Q: The target is a bacteriophage protein: MAGNLVIVCRDQDADAFYELMQEYGSFQTRLSSTAWYLNMNVVPESLQDEILERLGRYTTVYIFEATSVTYNTIDSNAAETLGTLFGE

The starting binder is an antibody Fv: VH: EVQLVQSGAEVKKPGASVKVSCKASGYTFTKYNMHWVRQAPGQGLEWIGGISLVTNLPYYRRKFQGRVTMTADTSTSTVYMELSSLRSEDTAVYYCARLAKIGGYYIIAFAYWGQGTLVTVSS VL: DVQVTQSPSSLSASVGDRVTITCRSSQSSNDYTGRNPLSWYLHKPGKAPQLLIYDDSDRLSGVPDRFSGSGSGTDFTLTISSLQPEDFATYYCLQVVLSTATFGQGTKVEIK

The predicted pose of the binder on its target:
């Protein structure tokens, strides 16, 4: 079962999270400078541990599991990613 | 007790590939990344890359991108590192290594090391 | 990439001497994640590296108290207060930034 995750960080950590999220390729899209949608079949607690191992134990991160999405955006990459991956 | 046990020494010709294994025990294999570090004769320690066992995705130092492949087999708790297009300068001892967790949090330091695997590349 | 420069590259010392090794990083310890802690390792030929110090100054359990670490920002120091025969080895610092681990080039501590 694929997880629909929203990952949020602090402004000061945005560059580090951008670099890490790029490793997930087409399974992620950037929603804002500090937020990403990620489609990944992982337990959120395990993903948090991964992020802390990669970025450091002092990293602030919020991971939300979403059951639905509604959006309005001019970002064609975000719209395509959400439309393709969310829901199924 | 955390243990990392590596495969035995290898002798290879230039242009060949080598695959080194690292079998882990004494901890939950899928909760920790595995890293690879090497030391060539007369040189310092050099980090090669790692693999996340949570995401099953590797990440490599740029120097090795395109020549190294890291994989894992969760059924045997074993990580593999394959280095291709070998050159004489790839002669080194290769170590697997894992970070520690202290007080419920990862520290950014390699507390656990394999015994090392000598790879010799010679014509 | 982060550059980590160790000094000196080698030194000669006698048992009982105070030894100081420094590491300088091209990245501050309070970069993008709030800290980029530095760790120190001892390495002897034929053996795996051994962690001594993590988080700049924290001694791993079982490491003798003659080993101490200090520093912040870009400058870090390992001190051996009274060198023992088993301390002749090569020492490395390590910093991890953006999931990339970078070792210093090493400091060989030799008997005088």
């Amino acid at each position: 079962m694929a997880g629909n995750l929203v990952i949020v960080c602090r402004d000061q950590d945005a560059d580090a999270f951008y670099e890490l999220m790029q490793e997930y390729g087409s399974f992620q899209t950037r929603l804002s400078s500090t937020a990403w949608y990620l489609n990944m079949n992982v337990v959120p607690e395990s993903l948090q541990d991964e992020i802390l191992e990669r970025l450091g134990r002092y990293t602030t991160v919020y991971i939300f599991e979403a059951t639905s999405v509604t959006y309005n955006t001019i970002d064609s990459n975000a719209a395509e990613t959400l439309g393709t991956l969310f829901g199924e | 007790e955390v243990q990392l046990v590596q495969s035995g020494a290898e002798v290879k010709k230039p242009g060949a590939s080598v695959k080194v294994s690292c079998k882990a025990s004494g901890y939950t294999f899928t909760k920790y990344n595995m890293h690879w570090v090497r030391q060539a004769p007369g040189q310092g320690l050099e980090w090669i890359g790692g693999i996340s066992l949570v995401t099953n995705l590797p990440y490599y130092r740029r120097k090795f991108q395109g020549r190294v492949t890291m994989t894992a087999d969760t059924s045997t708790s074993t990580v593999y590192m394959e280095l291709s297009s070998l050159r004489s300068e790839d002669t080194a001892v290769y170590y697997c290594a894992r970070l520690a967790k202290i007080g419920g949090y990862y520290i950014i330091a390699f507390a656990y090391w394999g015994q090392g695997t000598l790879v010799t590349v010679s014509s | 990439d982060v550059q980590v420069t160790q000094s000196p590259s080698s030194l000669s010392a006698s048992v009982g001497d105070r030894v100081t090794i420094t590491c300088r990083s091209s990245q501050s310890s309070n970069d993008y994640t709030g800290r980029n802690p530095l760790s120190w390792y001892l390495h002897k030929p034929g053996k795996a590296p051994q962690l001594l110090i993590y988080d700049d100054s924290d001694r791993l359990s079982g490491v003798p108290d003659r080993f101490s670490g200090s520093g912040s920002g870009t400058d870090f120091t390992l001190t051996i207060s009274s060198l023992q025969p088993e301390d002749f080895a090569t020492y490395y610092c390590l910093q991890v930034v953006l999931s990339t681990a970078t070792f210093g080039q090493g400091t060989k501590v030799e008997i005088k």

How does it sit?

A: Every structure and outcome here comes from computation, not laboratory measurement. H: and L: mark the antibody's heavy and light chains, each numbered sequentially; unprefixed residues are the target's.

The heavy chain lies along a target helix. H:Asn33 and H:Ser52 hydrogen-bond to Glu50, H:Tyr106 rests against Asp49 and Glu53, and H:Tyr59 meets Arg54. Nearby, H:Thr55 and H:Leu57 cover Tyr24. From the light chain, L:Ser99 hydrogen-bonds to Arg54, and L:Asp55 forms a salt bridge with Arg57 in the adjoining target loop.

Q: What does H:Y32F do?

A: It is predicted to improve binding and becomes the current lead. This CDR-H1 ring only grazes Glu53, with or without its hydroxyl. H:Ile107 gains packing against Arg57, so the benefit may be indirect.

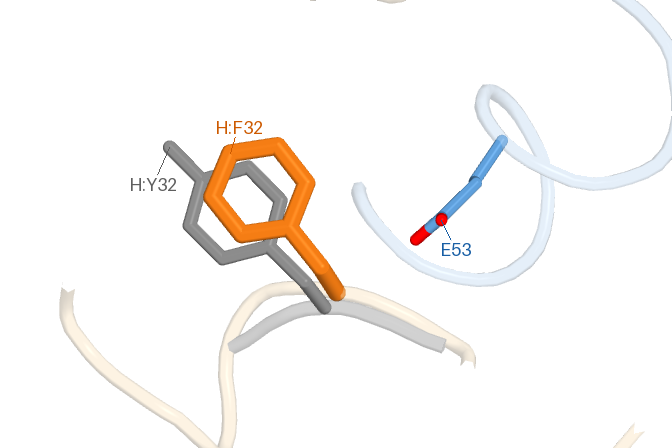
H:Y32F is shown beside Glu53, with the old side chain gray, the new one orange and the target's residues blue. Throughout, dashed lines are the polar contacts of just the one model drawn; the description keeps to bonds found in a majority of the models.

Q: And H:S52I + L:S99T?

A: This variant is predicted to bind far more weakly. In the lead, H:Ser52 in CDR-H2 bonds to Glu50 and L:Ser99 in CDR-L3 to the Arg54 backbone. Branched replacements might disturb those bonds, but the variant has no reliable pose to check.

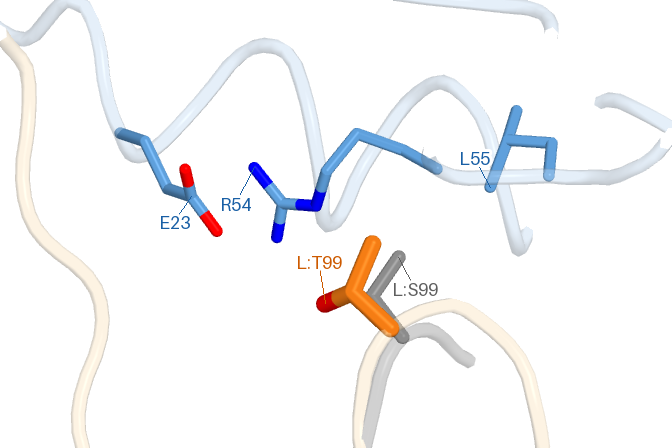
L:S99T is overlaid on the lead's pose near Glu23, Arg54 and Leu55.

Q: How about H:S52E + H:Y105R?

A: The pair is predicted to impair binding severely, and its placement is uncertain. Glutamate would put a negative charge beside Glu50, while arginine replaces a CDR-H3 ring lying against Arg57. Repulsion is plausible at either site.

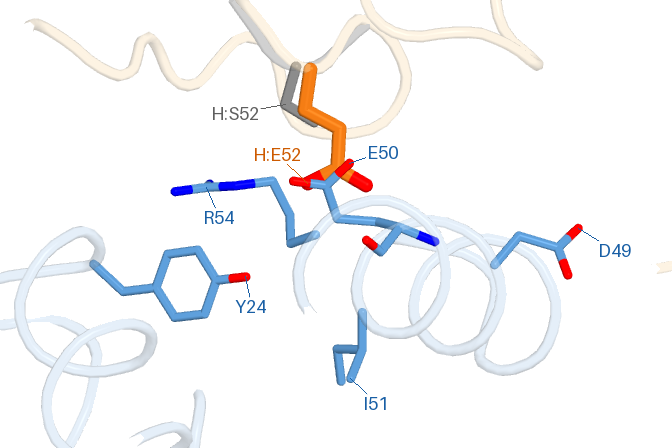
H:S52E is superimposed on the lead's pose near Asp49, Glu50 and Arg54.

Q: What happens with H:N33K + H:I108Y?

A: It is predicted to bind much more weakly. H:Asn33 in CDR-H1 engages both Glu50 and Glu53, and H:Ile108 in CDR-H3 sits against Gly56. Larger residues may not fit, though no dependable structure confirms this.

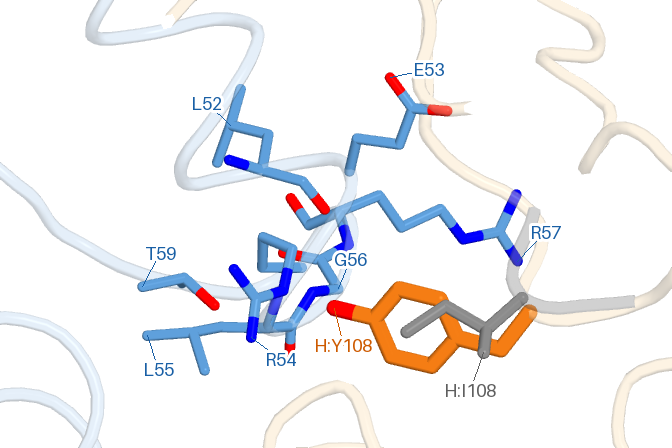
H:I108Y is placed on the lead's pose near Glu53, Gly56 and Arg57.

Q: And L:P37L + L:S99T?

A: This pair is predicted to bind more tightly, and both changes carry forward. L:Thr99 exchanges serine's bond to the Arg54 backbone for a hydrogen bond to Glu19 and packing against Leu20. In CDR-L1, L:Leu37 brushes Leu55, where proline has no steady contact. Elsewhere, H:Tyr59 gains contact with Glu23, H:Ile108 with Glu53 and L:Tyr32 with Ala16. Neither change earns sole credit, but threonine's acceptance here suggests that H:S52I drives the earlier loss.

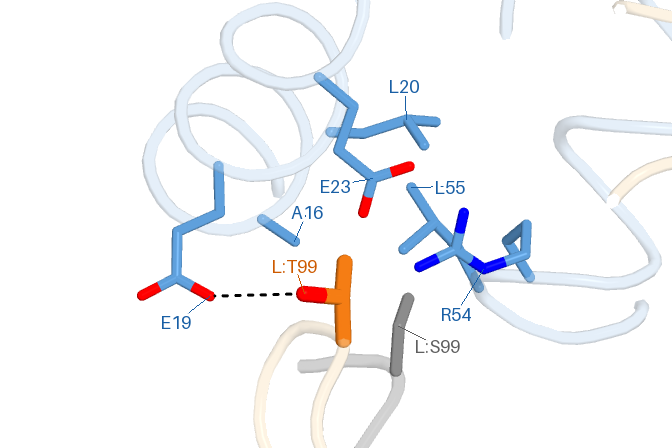
L:S99T appears with Glu19, Leu20 and Arg54.

Q: What about H:S52R + H:Y106K + H:I107L?

A: Together they are predicted to impair binding greatly. They replace the serine bonded to Glu50, the CDR-H3 ring spanning Asp49, Leu52 and Glu53, and the isoleucine against Arg57. No trustworthy pose emerges, so the cause stays open.

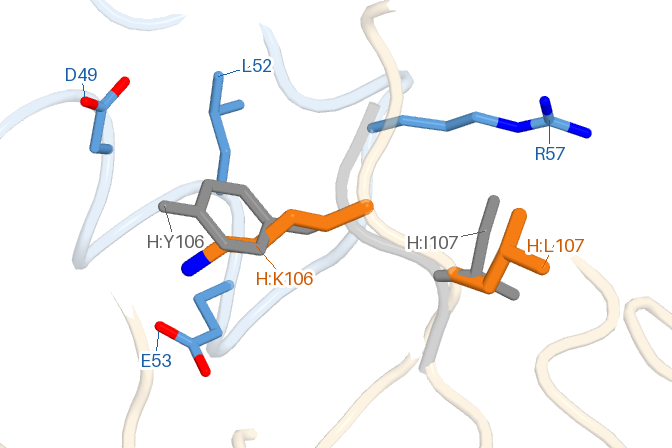
H:Y106K + H:I107L is overlaid on the lead's pose beside Asp49, Leu52, Glu53 and Arg57.

Q: How does H:Y59F + H:Y105R + L:L98D fare?

A: It is predicted to bind far more weakly. H:Phe59 keeps Arg54 but loses Glu23, and H:Arg105 trades packing against Arg57 for a hydrogen bond to Tyr58. L:Asp98 forms a salt bridge with Arg57, giving up leucine's contacts with Asp15, Ala16 and Glu19; L:Tyr32 also leaves Ala16. The new polar links apparently cannot repay the lost packing.

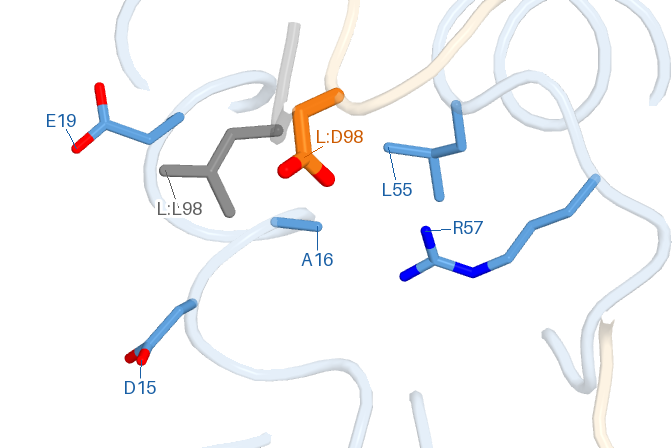
L:L98D is drawn with Asp15, Ala16, Glu19 and Arg57.

Q: And H:I108Q + L:L98V?

A: These changes are predicted to improve binding, and both join the current lead. H:Gln108 replaces packing against Glu53 and Gly56 with a hydrogen bond to the Arg54 backbone. L:Val98 leaves Asp15, keeps Ala16 and Glu19, adds Leu20 and Leu55, and bonds to Arg54 through its own backbone. The shorter side chain may nestle better among these leucines.

L:Arg35 also gains a salt bridge with Asp13, contact with Ala16 and a bond to the Leu55 backbone. Together, these gains seem to outweigh L:Tyr32 losing Ala16, L:Thr99 losing Leu20 and L:Asp58 losing a salt bridge with Arg57.

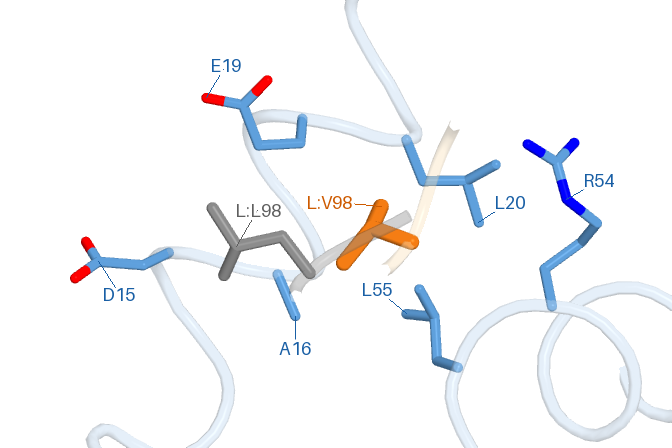
L:L98V is shown among Ala16, Glu19, Leu20, Arg54 and Leu55.

Q: What comes of H:Y106R + L:T33Y?

A: The variant is predicted to bind much more weakly. H:Arg106 adds salt bridges with Asp49 and Glu53 but loses Leu52. In CDR-L1, L:Tyr33 presses against Ala16 and Leu55, whereas threonine only skims the target. The ring may displace its neighbours, since L:Arg35 loses its bonds to Leu55 and Thr59, and L:Val98 its bond to Arg54.

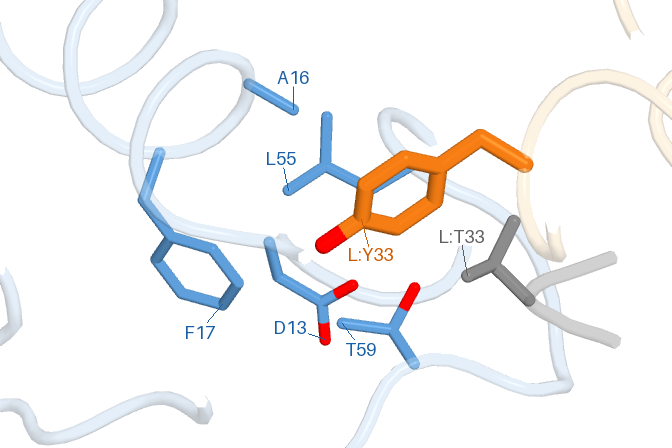
L:T33Y appears near Ala16 and Leu55, with the old binder overlaid on the new pose.

Q: And H:N33T + L:T33S + L:T99S?

A: This set is predicted to impair binding. H:Thr33 bonds to Glu53 but lacks asparagine's bond to Glu50, and L:Ser33 remains peripheral. L:Ser99 swaps packing against Glu19 and Glu23 for a bond to Arg54, which H:Tyr59 also gains. The lost Glu50 bond or the lost packing could be responsible.

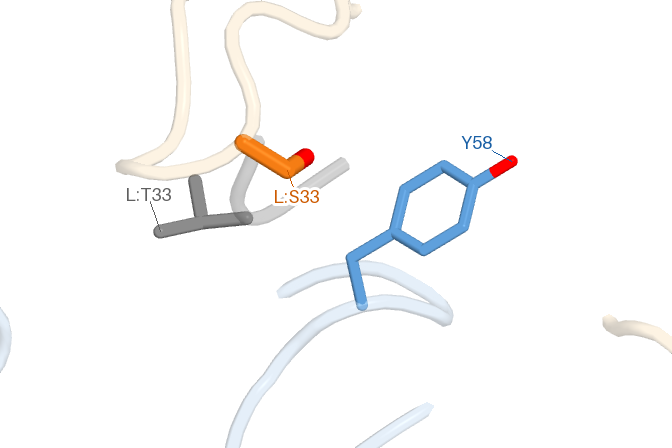
L:T33S is shown beside Tyr58, with the old binder superimposed on the new pose.

Q: What about H:F32Y + H:S52R + H:Q108Y?

A: It is predicted to bind far more weakly, with no reliable placement. Besides undoing the favorable H:Y32F, it puts bulky residues where H:Ser52 bonds to Glu50 and H:Gln108 to the Arg54 backbone. Crowding is a reasonable guess.

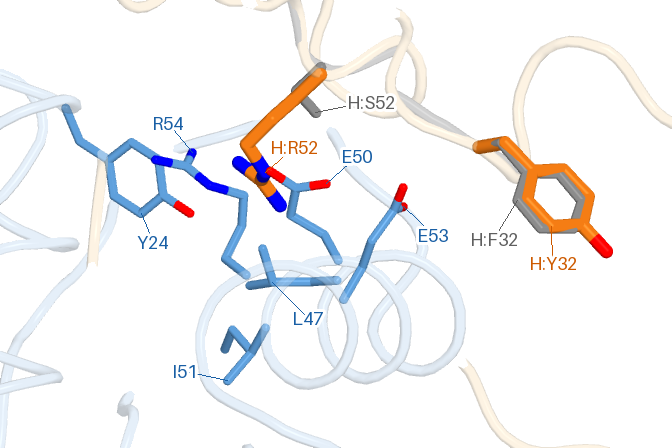
H:S52R + H:F32Y is set on the lead's pose near Tyr24, Glu50 and Glu53.

Q: How does H:Y106H + L:Y32R compare?

A: It is predicted to leave binding about unchanged, so the current lead stays. H:His106 loses Leu52 but still lies against Asp49 and Glu53, adding a hydrogen bond to Asp49; another ring may therefore serve here. L:Arg32, like tyrosine, hardly reaches Tyr58. Elsewhere, L:Thr33 gains a backbone bond with Arg57, while H:Thr55 loses Tyr24.

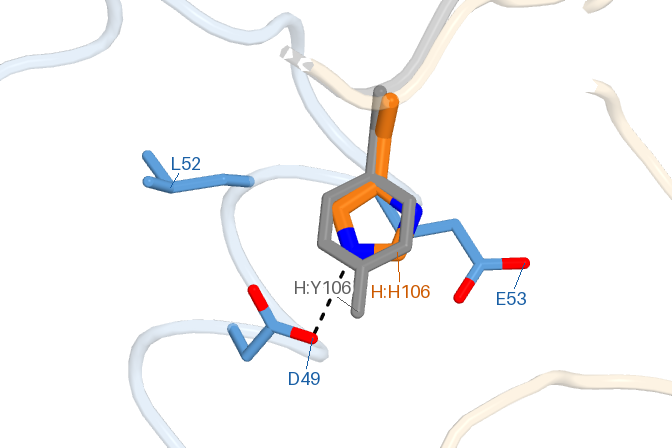
H:Y106H is drawn with Asp49, Leu52 and Glu53.

Q: And H:L57G alone?

A: That change is predicted to impair binding severely. H:Leu57 in CDR-H2 rests on Tyr24, and glycine has no side chain to offer. The new pose is uncertain, but lost hydrophobic contact or a floppier loop could explain the result.

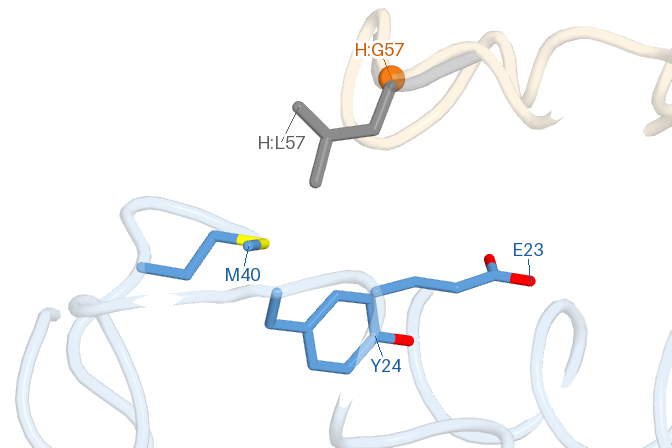
H:L57G is overlaid on the lead's pose near Glu23, Tyr24 and Met40.

Q: What does H:N33D + L:Y32E do?

A: It is predicted to bind much more weakly and cannot be placed with confidence. Aspartate would turn a neutral partner of Glu50 and Glu53 into a like-charged neighbour. That seems the likelier cause, since L:Tyr32 only grazes Tyr58.

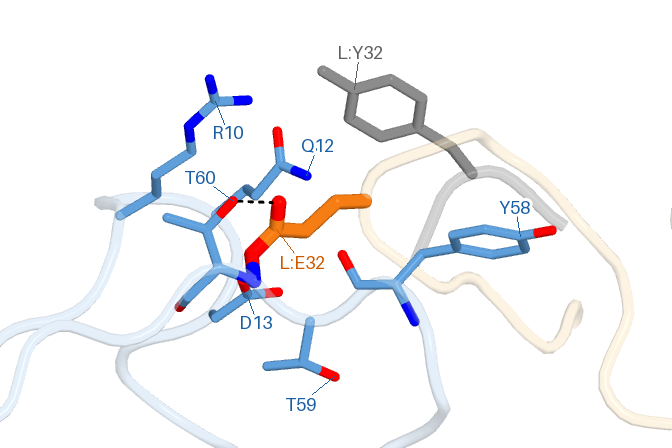
L:Y32E appears with Gln12, Asp13, Tyr58 and Thr59.

Q: And H:K31S + L:D31K + L:Y32E?

A: This variant is predicted to bind more tightly and becomes the current lead. In CDR-H1, H:Ser31 gives up lysine's salt bridge with Asp49 and just brushes Glu53. Both light-chain positions scarcely reach Tyr58, before or after. The contacts do not explain the gain, though it strengthens the suspicion against H:N33D in the previous variant.

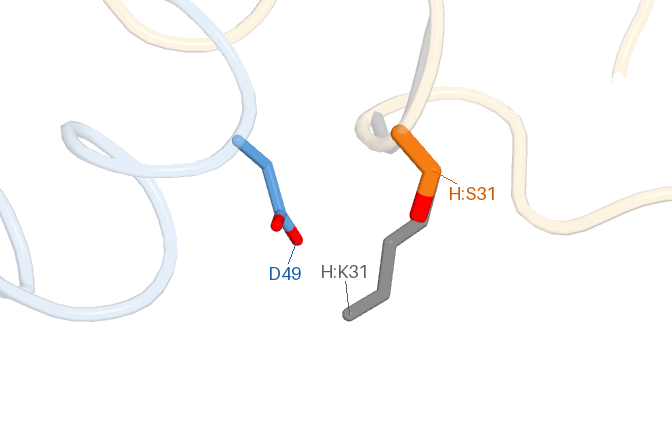
H:K31S is shown beside Asp49.

Q: What about H:N33P + H:S52R + L:L37F?

A: The combination is predicted to impair binding greatly. H:Pro33 still touches Glu53 but loses asparagine's hydrogen bonds. H:Arg52 replaces serine's bond with salt bridges to Glu23 and Glu50, yet sits near the positive Arg54. L:Phe37, like leucine, only skims Arg57. H:Thr55 gains bonds to Glu50, while H:Ile107 loses Arg57 and L:Val98 loses Glu19. Lost contacts and repulsion may outweigh the additions.

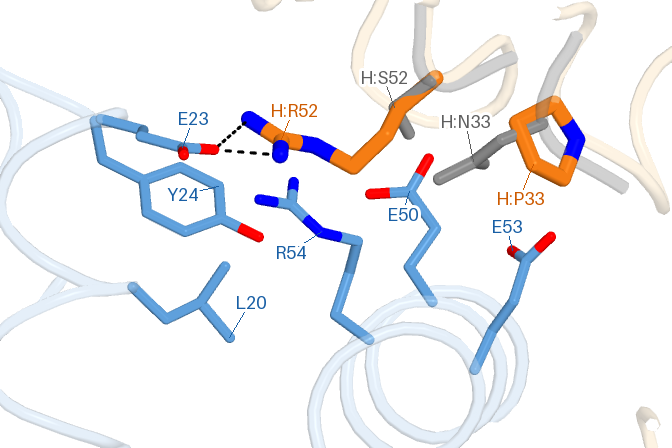
H:S52R + H:N33P is drawn with Glu23, Glu50, Glu53 and Arg54.

Q: How does H:Y59A + H:Y106K + L:D55W fare?

A: It is predicted to bind far more weakly. H:Ala59 largely withdraws from Glu23 and Arg54, and L:Trp55 in CDR-L2 replaces the salt bridge to Arg57 with packing. H:Lys106 adds salt bridges to Asp49 and Glu53, apparently too little compensation. H:Gln108 also shifts its bond from Arg54 to Glu53, H:Asn33 loses its backbone bond to Glu53, and H:Ile107 leaves Arg57.

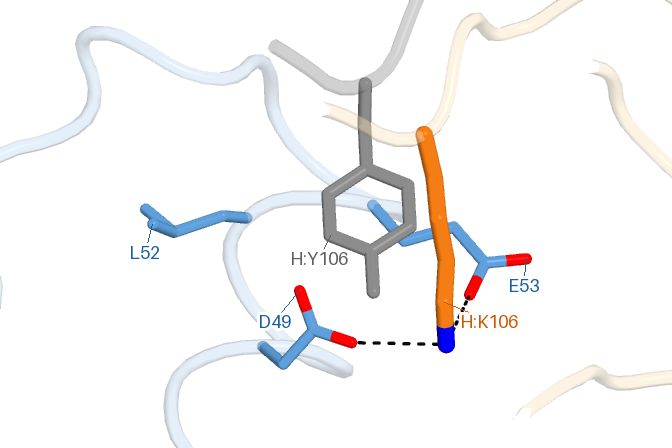
H:Y106K appears beside Asp49, Leu52 and Glu53.

Q: Which design is best overall?

A: The lead carrying H:K31S + H:Y32F + H:I108Q + L:D31K + L:Y32E + L:P37L + L:L98V + L:S99T is predicted to bind far more tightly than the start, with a confidently modelled interface. Its sequence is: VH: EVQLVQSGAEVKKPGASVKVSCKASGYTFTSFNMHWVRQAPGQGLEWIGGISLVTNLPYYRRKFQGRVTMTADTSTSTVYMELSSLRSEDTAVYYCARLAKIGGYYIQAFAYWGQGTLVTVSS VL: DVQVTQSPSSLSASVGDRVTITCRSSQSSNKETGRNLLSWYLHKPGKAPQLLIYDDSDRLSGVPDRFSGSGSGTDFTLTISSLQPEDFATYYCLQVVVTTATFGQGTKVEIK

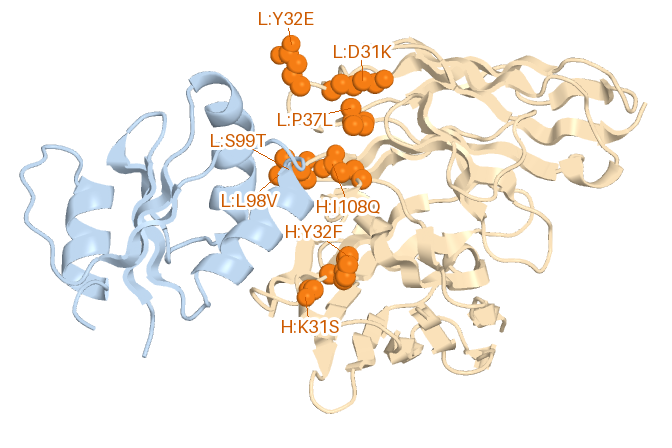
The whole final complex shows the target in pale blue, the binder in pale orange and the side chains that differ from the start as orange spheres.

Q: So what does this target want from a binder?

A: The predictions favor small, neutral hydrogen-bonding partners for Glu50, namely H:Asn33 and H:Ser52. Every variant replacing either fares worse, although always alongside other changes. Around them, the favored packing comes from H:Leu57 on Tyr24, H:Tyr59 on Glu23 and Arg54, H:Tyr105 and H:Ile107 on Arg57, and a ring such as H:Tyr106 over Asp49 and Glu53. H:Gln108 supplies an amide for the Arg54 backbone.

On the light chain, they favor compact L:Val98 against Ala16, Leu20 and Leu55, with L:Thr99 beside Glu19. Charge pairs link L:Arg35 to Asp13 and L:Asp55 to Arg57.

They argue against removing the H:Leu57 side chain and, less directly, against bulk or charge beside Glu50, an acid in place of L:Val98, or a large ring in place of L:Thr33. The acidic helix seems to invite lysine and arginine, yet the variants gaining salt bridges there lose other contacts and are predicted to bind much more weakly.